# Interface mutations in an antibody Fv modelled against NrdH-redoxin

The starting design was an antibody Fv whose loops straddled a helix of its target, NrdH-redoxin from Bacillota.

Target sequence: MDLKQVIFFAQKNGYETVEKLNNWNGYECYEPIMDSKKETEIGPPLLILVKGDKIRMSTPEEAFQQMDKC

Starting design: VH: EVKLQESGPSLVKPSQTLSLTCSVTGDSISLDSWSWIRQFPGNRLEYMGFVNFDGSTHYNPSLKSRISITRDTSKNQYYLDLNSVTTEDTAVYYCANNILDYWGQGTTVTVSS VL: DIELTQSPATLSVTPGNSVSISCRASQSLLTKFKINLLFWYQQKSHESPRLLIKYASELASGIPSRFSGSGSGTDFTLSINSVETEDLAVYFCQQSITSSDTFGGGTKLEIK

Structure prediction before any mutation:
Amino acid sequence: MDLKQVIFFAQKNGYETVEKLNNWNGYECYEPIMDSKKETEIGPPLLILVKGDKIRMSTPEEAFQQMDKC
Amino acid sequence: EVKLQESGPSLVKPSQTLSLTCSVTGDSISLDSWSWIRQFPGNRLEYMGFVNFDGSTHYNPSLKSRISITRDTSKNQYYLDLNSVTTEDTAVYYCANNILDYWGQGTTVTVSS
Amino acid sequence: DIELTQSPATLSVTPGNSVSISCRASQSLLTKFKINLLFWYQQKSHESPRLLIKYASELASGIPSRFSGSGSGTDFTLSINSVETEDLAVYFCQQSITSSDTFGGGTKLEIK
């Protein structure tokens, strides 16, 4: 799945863009990035997970597990 | 594979509330955003609104006072409620993911007195 | 609201010939990331819309290569090379640059 499609998914879910992270558990992982002028960054981080043609938001637990492997 | 299926009544009387269910399989609805679209006689498509992964909603301004989109993540379903319907609400109603690449088969709703 | 104007409203074509369908947007659909948020759908009788073209020019999975998309900003074209009888359908463009998606009025392709 190319980066343009991941950015579009992020935008439809209320984010502005993404940043690629290390792969985790067979997923390509992306950090969704908020528009800096729009809201504060309070709350647990979520990721965007890609495997094959499938794209979704992570759970909070998946996000913590990815961060722990860094 | 994500699959969506609409269900609900095919006939609703004017002034009543139209209530539809979208059942989703192959993905958890808590991990994406989900939309309702309708198609009028004569082919015109209208985007009605969506429910976000966090449960927040966005509605087409033309429907804002009448529309409610809700979900039940334990049943993996989301819902459309359209209040105070008229014959102008007669349409085929589709559920879809919010990027509009997975659509249900559509359900025809007729509003008739 | 972003208006999408499709032309023509109806096309009639002999199988084997090629056609083009125009979609014009009332404002640019090109994001700051250089992505055109313009999509094309095919809808056959008694079916839901099927995605044909993503991001103005990218062929969706499972779609025959006789379909193609072009354009950027406000002017977009769907082309069907060597039309087949199963291509009888209504074709819609759709924008997603705002949170309220809008659709073009549709183009009905008829087979002679």
């Amino acid at each position: 799945m190319d980066l343009k499609q991941v950015i579009f998914f992020a935008q439809k879910n209320g984010y502005e863009t993404v940043e690629k992270l290390n792969n985790w558990n067979g997923y390509e992982c992306y950090e969704p990035i908020m528009d800096s002028k729009k809201e504060t960054e309070i709350g647990p981080p979520l990721l965007i997970l890609v495997k094959g043609d499938k794209i979704r938001m992570s759970t909070p637990e998946e996000a913590f597990q990815q961060m722990d492997k860094c | 594979e994500v699959k969506l299926q609409e269900s609900g009544p095919s006939l609703v009387k004017p002034s009543q509330t139209l209530s539809l269910t979208c059942s989703v399989t192959g993905d958890s609805i808590s991990l994406d955003s989900w939309s309702w679209i309708r198609q009028f006689p004569g082919n015109r498509l209208e985007y009605m609104g969506f429910v976000n992964f966090d449960g927040s909603t966005h509605y087409n301004p033309s429907l804002k006072s009448r529309i409610s989109i809700t979900r039940d993540t334990s049943k993996n379903q989301y819902y459309l409620d359209l209040n105070s319907v008229t014959t102008e609400d007669t349409a085929v109603y589709y559920c879809a993911n919010n990027i509009l690449d997975y659509w249900g088969q559509g359900t025809t709703v007729t509003v008739s007195s | 609201d972003i208006e999408l104007t499709q032309s023509p409203a109806t096309l009639s074509v002999t199988p084997g010939n090629s056609v083009s369908i125009s979609c014009r947007a009332s404002q640019s659909l090109l994001t700051k990331f250089k992505i055109n948020l313009l999509f094309w759908y095919q809808q056959k009788s008694h079916e839901s819309p099927r995605l044909l073209i993503k991001y103005a020019s990218e062929l969706a999975s499972g779609i025959p290569s006789r379909f193609s998309g072009s354009g950027s900003g406000t002017d977009f074209t769907l082309s069907i090379n060597s039309v087949e009888t199963e291509d009888l359908a209504v074709y819609f463009c759709q924008q997603s640059i705002t949170s309220s998606d809008t659709f073009g009025g549709g183009t009905k392709l008829e087979i002679k």

Every structure and binding effect described here was computed, not measured. Numbering is sequential along each chain.

On the helix, target Phe8 was surrounded by light-chain Leu37, Phe39, Tyr55 and Ser96 and heavy-chain Ile99, while target Lys12 formed a salt bridge with light-chain Asp101. Heavy-chain Phe53 rested against target Asn13, Tyr15, Leu46 and Met57. Each candidate was built from, and compared with, the best design so far, called the incumbent.

## Light-chain contacts along the helix

Light-chain F33Y/K54Y/S96I was strongly disfavored by the calculation. In the incumbent light chain, Phe33 lay against target Ile7 and Thr17, Lys54 hydrogen-bonded to target Gln5, and Ser96 touched target Phe8 and hydrogen-bonded to target Lys12. The larger isoleucine may have crowded this site, but the candidate could not be placed reliably, and no single mutation could be blamed.

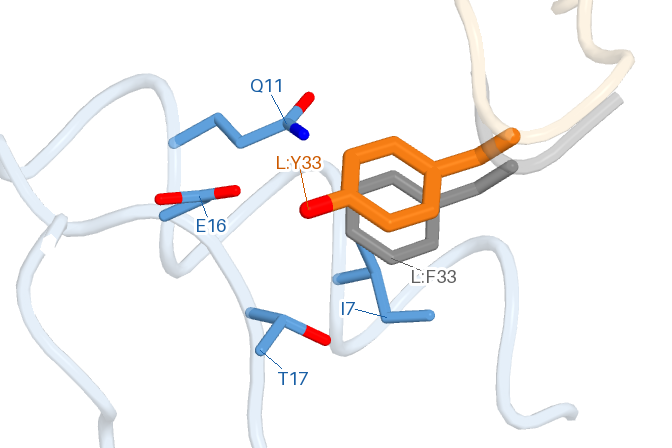
Light-chain F33Y is overlaid on the earlier pose, with the old side chain gray, the new one orange and target Ile7, Gln11, Glu16 and Thr17 blue. Only one of the repeated predictions is pictured each time, with dashes for its possible hydrogen bonds; only those that persist from model to model count as bonds in the text.

Heavy-chain D27G with light-chain K54P/S96P also underperformed by a wide margin in silico. It removed the same light-chain hydrogen-bonding groups, along with the salt bridge from heavy-chain Asp27 to target Lys54. The prolines may also have distorted the backbone, although no dependable complex emerged to show this.

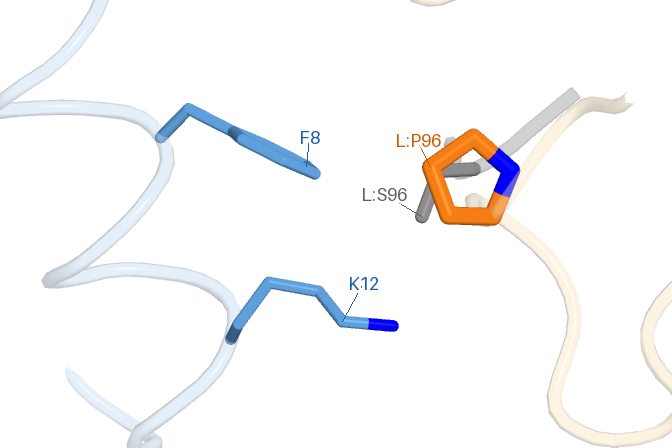
Light-chain S96P is shown with target Phe8 and Lys12.

Predicted affinity decreased sharply with light-chain F39Y alone. The original ring had contacted target Phe8, and adding a hydroxyl left the binding mode unresolved. This hydrophobic site probably offered the hydroxyl too little room or no polar partner.

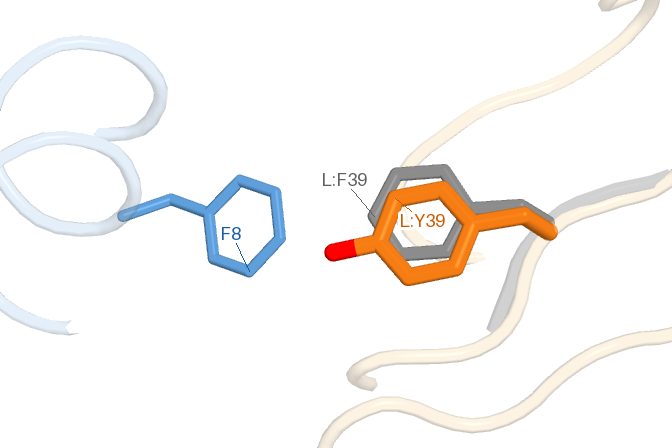
Light-chain F39Y is overlaid on the earlier pose beside target Phe8.

Light-chain F33Q outperformed the starting design in silico and became the incumbent. The glutamine, in CDR-L1, gave up contact with target Thr17 but stayed against Ile7 and added hydrogen bonds to Gln11 and Glu16. An amide can both donate and accept hydrogen bonds, which apparently suited this polar edge. The gain came even though light-chain Lys32 lost its salt bridge to target Glu16 and light-chain Tyr55 lost contact with target Gln5.

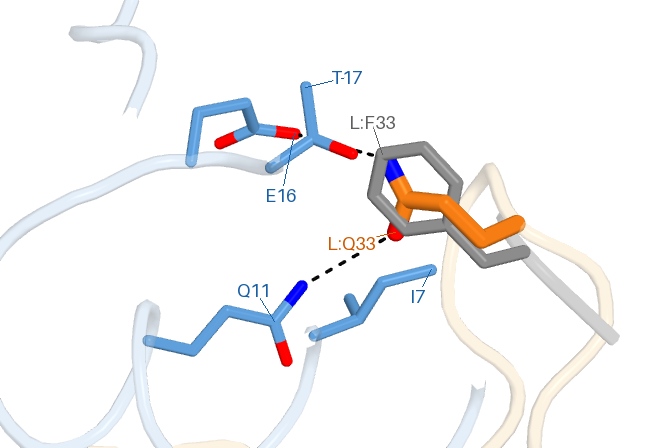
Light-chain F33Q is shown with target Ile7, Gln11, Glu16 and Thr17.

## Heavy-chain loops at the strand and helix

The calculation favored heavy-chain L31H/I99T with light-chain T31S, and all three were carried forward. Like the leucine, heavy-chain His31 leaned on target Arg56 and made a backbone-to-backbone hydrogen bond with target Met57. Heavy-chain Thr99 kept the contacts with target Phe8 and Lys12, while light-chain position 31 lost a glancing contact with target Gln11. Elsewhere, heavy-chain Ser33 and Asn52 gained hydrogen bonds to target Asn13, and light-chain Ser96 lost its bond to target Lys12. The benefit may therefore have been indirect.

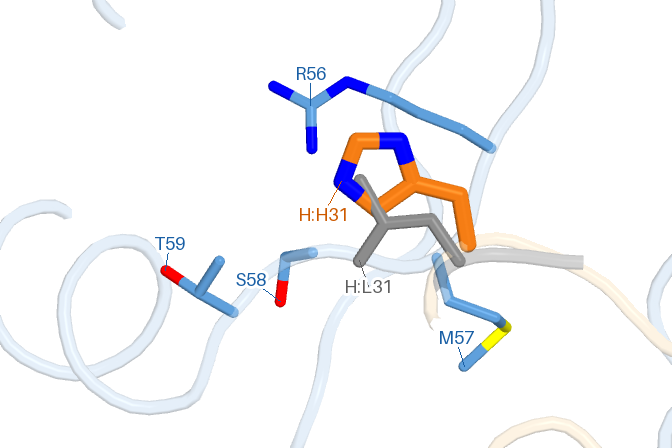
Heavy-chain L31H is shown with target Arg56, Met57, Ser58 and Thr59.

Heavy-chain H31L/N52G/T99L left predicted affinity about the same and was not retained. Position 31 kept its contacts, Gly52 lost the hydrogen bond to the backbone of target Asn13, and Leu99 additionally reached target Phe9. The extra hydrophobic contact may have offset the polar loss.

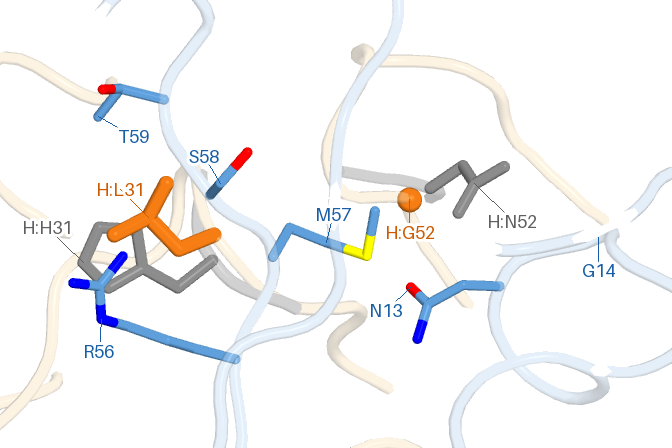
Heavy-chain H31L/N52G is shown with target Asn13, Arg56 and Met57.

A large decrease in predicted affinity followed heavy-chain H31D/N98D with light-chain K32H. In the incumbent, heavy-chain His31 contacted target Arg56, heavy-chain Asn98 hydrogen-bonded to the backbone of target Lys12, and light-chain Lys32 paired with target Asp35. Aspartate lacks asparagine's side-chain donor and histidine is mostly uncharged, so those polar links may have failed, but the pose was too uncertain to tell.

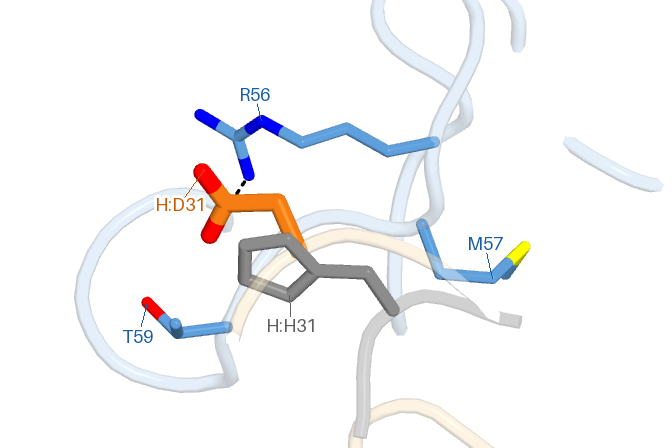
Heavy-chain H31D is shown with target Arg56, Met57 and Thr59.

Heavy-chain T99R with light-chain Y55V/D101E underperformed in silico. The arginine lay along target Phe8, Phe9 and Lys12, and the glutamate preserved the salt bridge to target Lys12. The short valine, however, lost the tyrosine's contacts with target Lys4 and Phe8, a plausible source of the penalty. Heavy-chain Asp32 also lost contact with target Phe9.

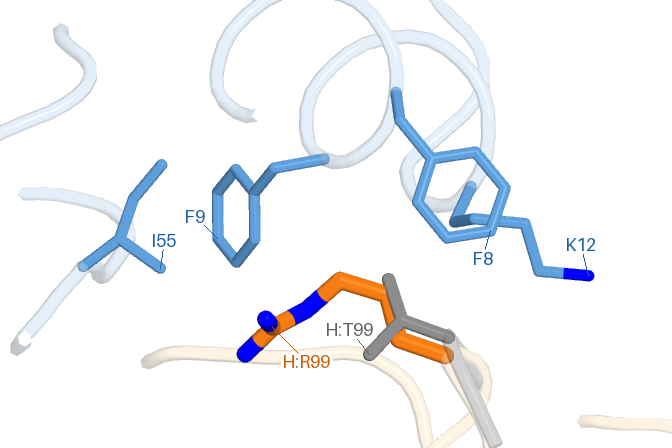
Heavy-chain T99R is shown with target Phe8, Phe9, Lys12 and Ile55.

The calculation heavily disfavored heavy-chain F53Y with light-chain Q33G/D101N. These mutations added a hydroxyl to the ring facing target Leu46 and Met57, deleted the amide bonded to target Gln11 and Glu16, and neutralized the partner of target Lys12. Without a trustworthy model of the complex, each remained a possible cause.

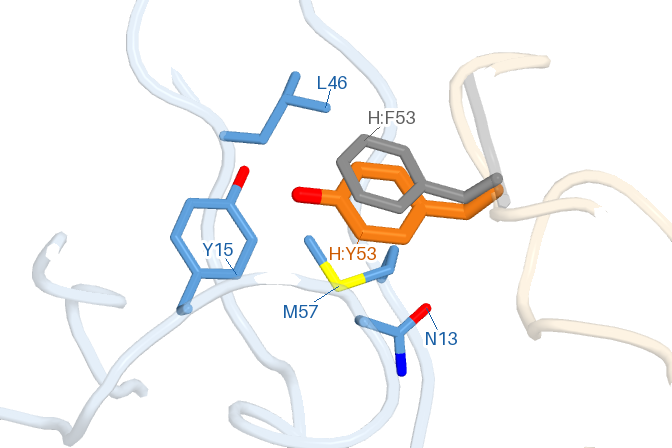
Heavy-chain F53Y is overlaid on the earlier pose with target Asn13, Tyr15, Leu46 and Met57.

## The rim of the interface

Heavy-chain D32Q with light-chain Q33D/K34D roughly matched the incumbent in silico and was set aside. Heavy-chain Gln32 still contacted target Phe9, light-chain Asp33 only grazed target Ile7 and Gln11, and light-chain position 34 stayed unengaged. Light-chain Lys32 switched its salt bridge from target Asp35 to Glu16, and heavy-chain Ser33 gained a hydrogen bond to the backbone of target Lys12, perhaps compensating for the bonds lost at light-chain position 33.

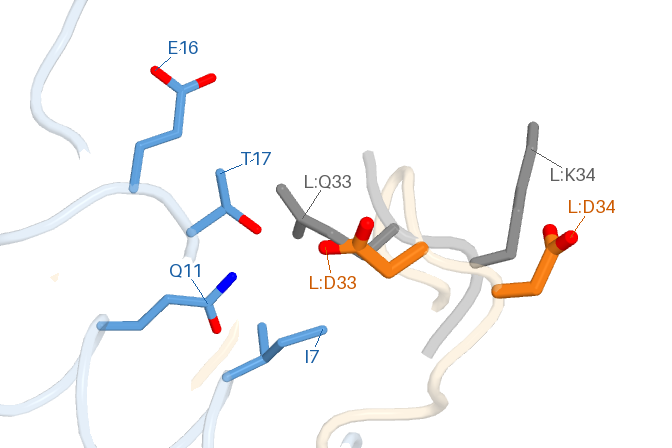
Light-chain Q33D/K34D is shown with target Ile7, Gln11, Glu16 and Thr17.

Predicted affinity increased with heavy-chain S30T/D32Q/S56G, which became the incumbent. The direct contacts did not explain this: as before, position 30 brushed target Met57, position 32 rested on target Phe9, and position 56 had no lasting partner. Light-chain Ser96 regained its hydrogen bond to target Lys12, while heavy-chain Asn52 no longer sat closely against target Asn13.

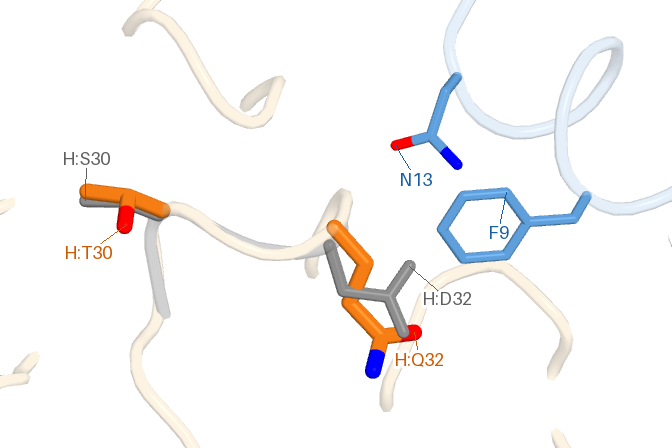
Heavy-chain S30T/D32Q is shown with target Phe9 and Asn13.

The calculation was indifferent to heavy-chain H58G, so the incumbent stood. Neither residue consistently touched the target. The hydrogen bond from light-chain Ser96 to target Lys12 disappeared again, suggesting that it contributed little.

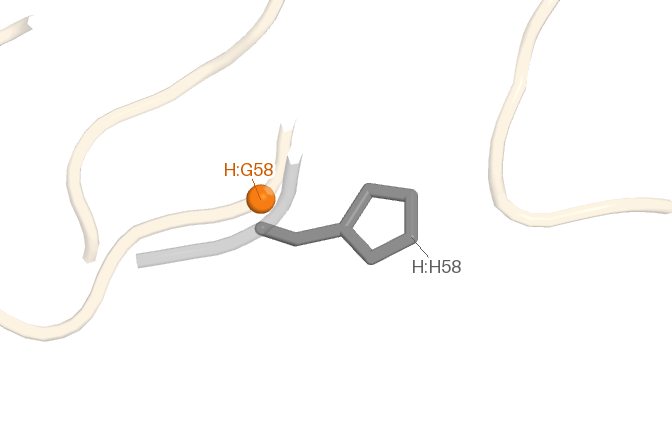
Heavy-chain H58G is shown with no target residue near enough to draw.

Light-chain S100I likewise left predicted affinity essentially unchanged and was not kept. This CDR-L3 position made no persistent target contact before or after, so the added hydrophobic surface presumably had nothing on the target to cover.

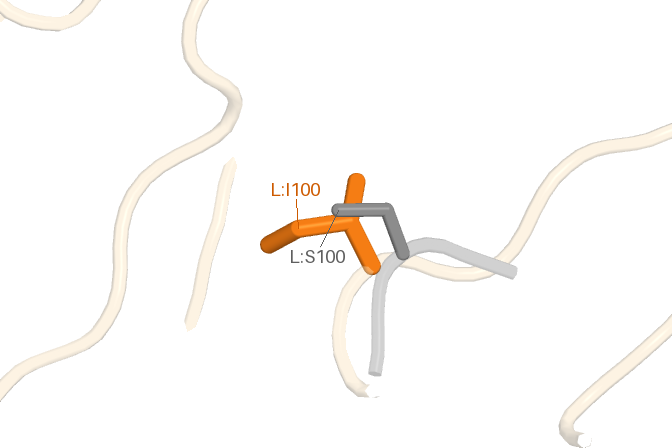
Light-chain S100I is shown with no target residue in range.

## CDR-H3 and the helix face

Heavy-chain N98G/T99L with light-chain Q33L greatly underperformed in silico. The glycine lost the hydrogen bond to the backbone of target Lys12 and scarcely reached that residue. Light-chain Leu33 kept target Ile7 but could not hydrogen-bond to Gln11 or Glu16, whereas heavy-chain Leu99 retained the threonine's contacts. Earlier candidates had carried this heavy-chain leucine or lost those light-chain bonds without net cost, making N98G the likeliest cause, though it was not isolated.

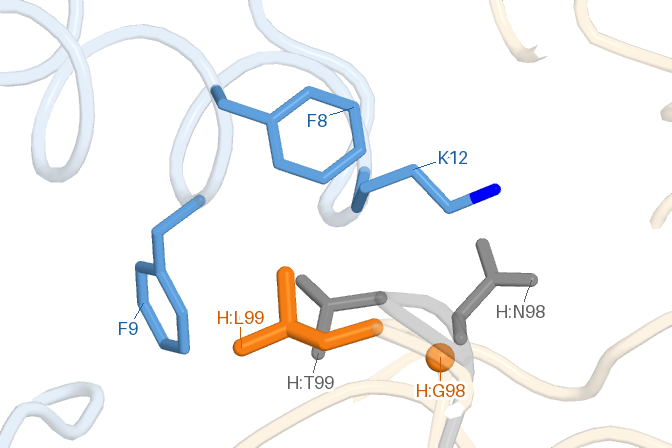
Heavy-chain N98G/T99L is shown with target Phe8, Phe9 and Lys12.

With heavy-chain F53M/N98W and light-chain S96V, predicted affinity decreased steeply. The Fv shifted, and the tryptophan lay against target Gln5, Phe8, Phe9 and Ile55 instead of Lys12. The methionine left the phenylalanine's site for target Arg56, and the valine kept only target Phe8. Heavy-chain His31 lost its hold on target Arg56 and Met57. The bulky indole may have displaced the Fv, with new contacts failing to repay those lost.

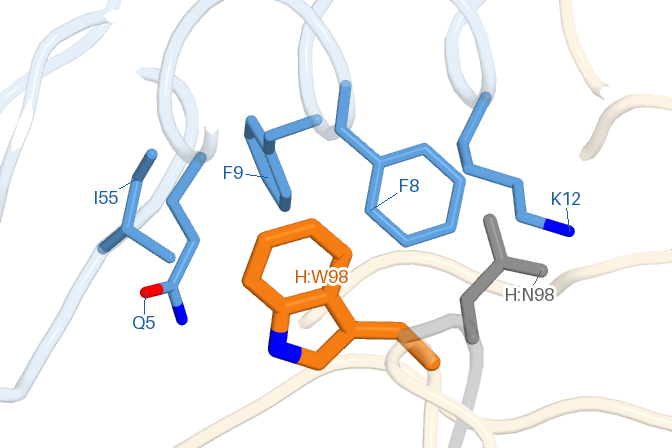
Heavy-chain N98W is shown with target Gln5, Phe8, Phe9, Lys12 and Ile55, the earlier binder overlaid on the candidate's pose.

Heavy-chain T99I with light-chain Q33S/E58D was disfavored by the calculation. The isoleucine kept target Phe8, Phe9 and Lys12, and the aspartate preserved a salt bridge to target Lys4. The clearest loss was at the short serine, which skimmed target Ile7 and made no bonds to Gln11 or Glu16. Aspartate there had been tolerated in another combination, however, so the other mutations may have contributed.

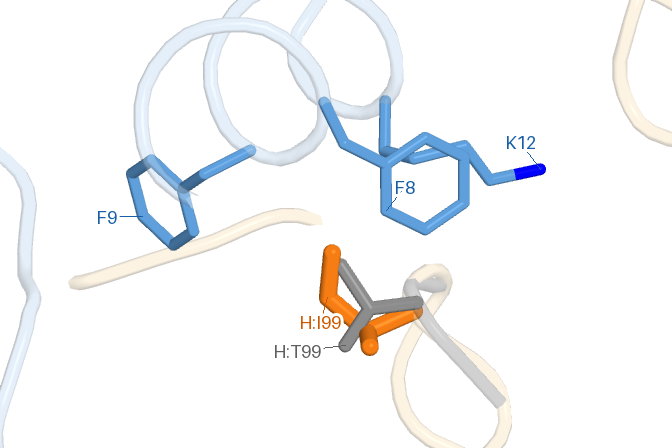
Heavy-chain T99I is shown with target Phe8, Phe9 and Lys12.

## The complete interface

The best design carried heavy-chain S30T/L31H/D32Q/S56G/I99T and light-chain T31S/F33Q. It far outperformed the starting design in silico, and its interface was predicted with confidence.

Final design: VH: EVKLQESGPSLVKPSQTLSLTCSVTGDSITHQSWSWIRQFPGNRLEYMGFVNFDGGTHYNPSLKSRISITRDTSKNQYYLDLNSVTTEDTAVYYCANNTLDYWGQGTTVTVSS VL: DIELTQSPATLSVTPGNSVSISCRASQSLLSKQKINLLFWYQQKSHESPRLLIKYASELASGIPSRFSGSGSGTDFTLSINSVETEDLAVYFCQQSITSSDTFGGGTKLEIK

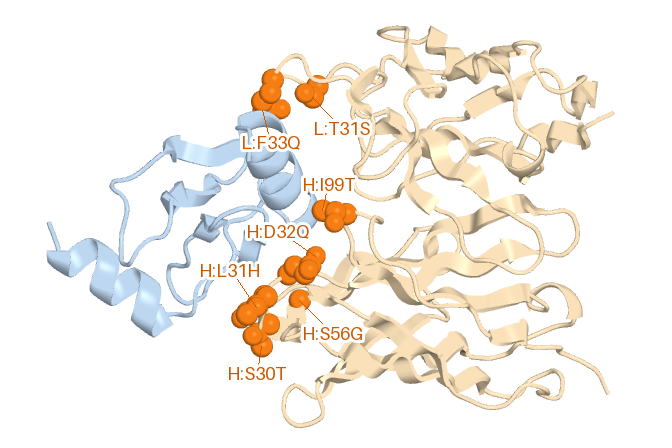
The final complex is shown with the target pale blue, the binder pale orange and side chains that differ from the start as orange spheres.

The predictions favored a binder that enclosed target Phe8 with hydrophobic and aromatic side chains, notably light-chain Leu37, Phe39 and Tyr55. Polar partners lay alongside: light-chain Asp101 for the charge of target Lys12, heavy-chain Asn98 for its backbone, and heavy-chain Ser33 and Asn52 for target Asn13. Favored designs also kept heavy-chain Phe53 against target Tyr15, Leu46 and Met57, and the backbone bond from heavy-chain position 31 to target Met57. The only gain traced to a single mutation was glutamine at light-chain position 33, reaching target Gln11 and Glu16.

The calculation argued most directly against a hydroxyl on light-chain Phe39. It also disfavored every combination that replaced heavy-chain Phe53 or Asn98, or light-chain Lys54, Tyr55, Ser96 or Asp101, although their individual roles remained inferences. Single mutations away from the target, at heavy-chain position 58 and light-chain position 100, offered no predicted benefit.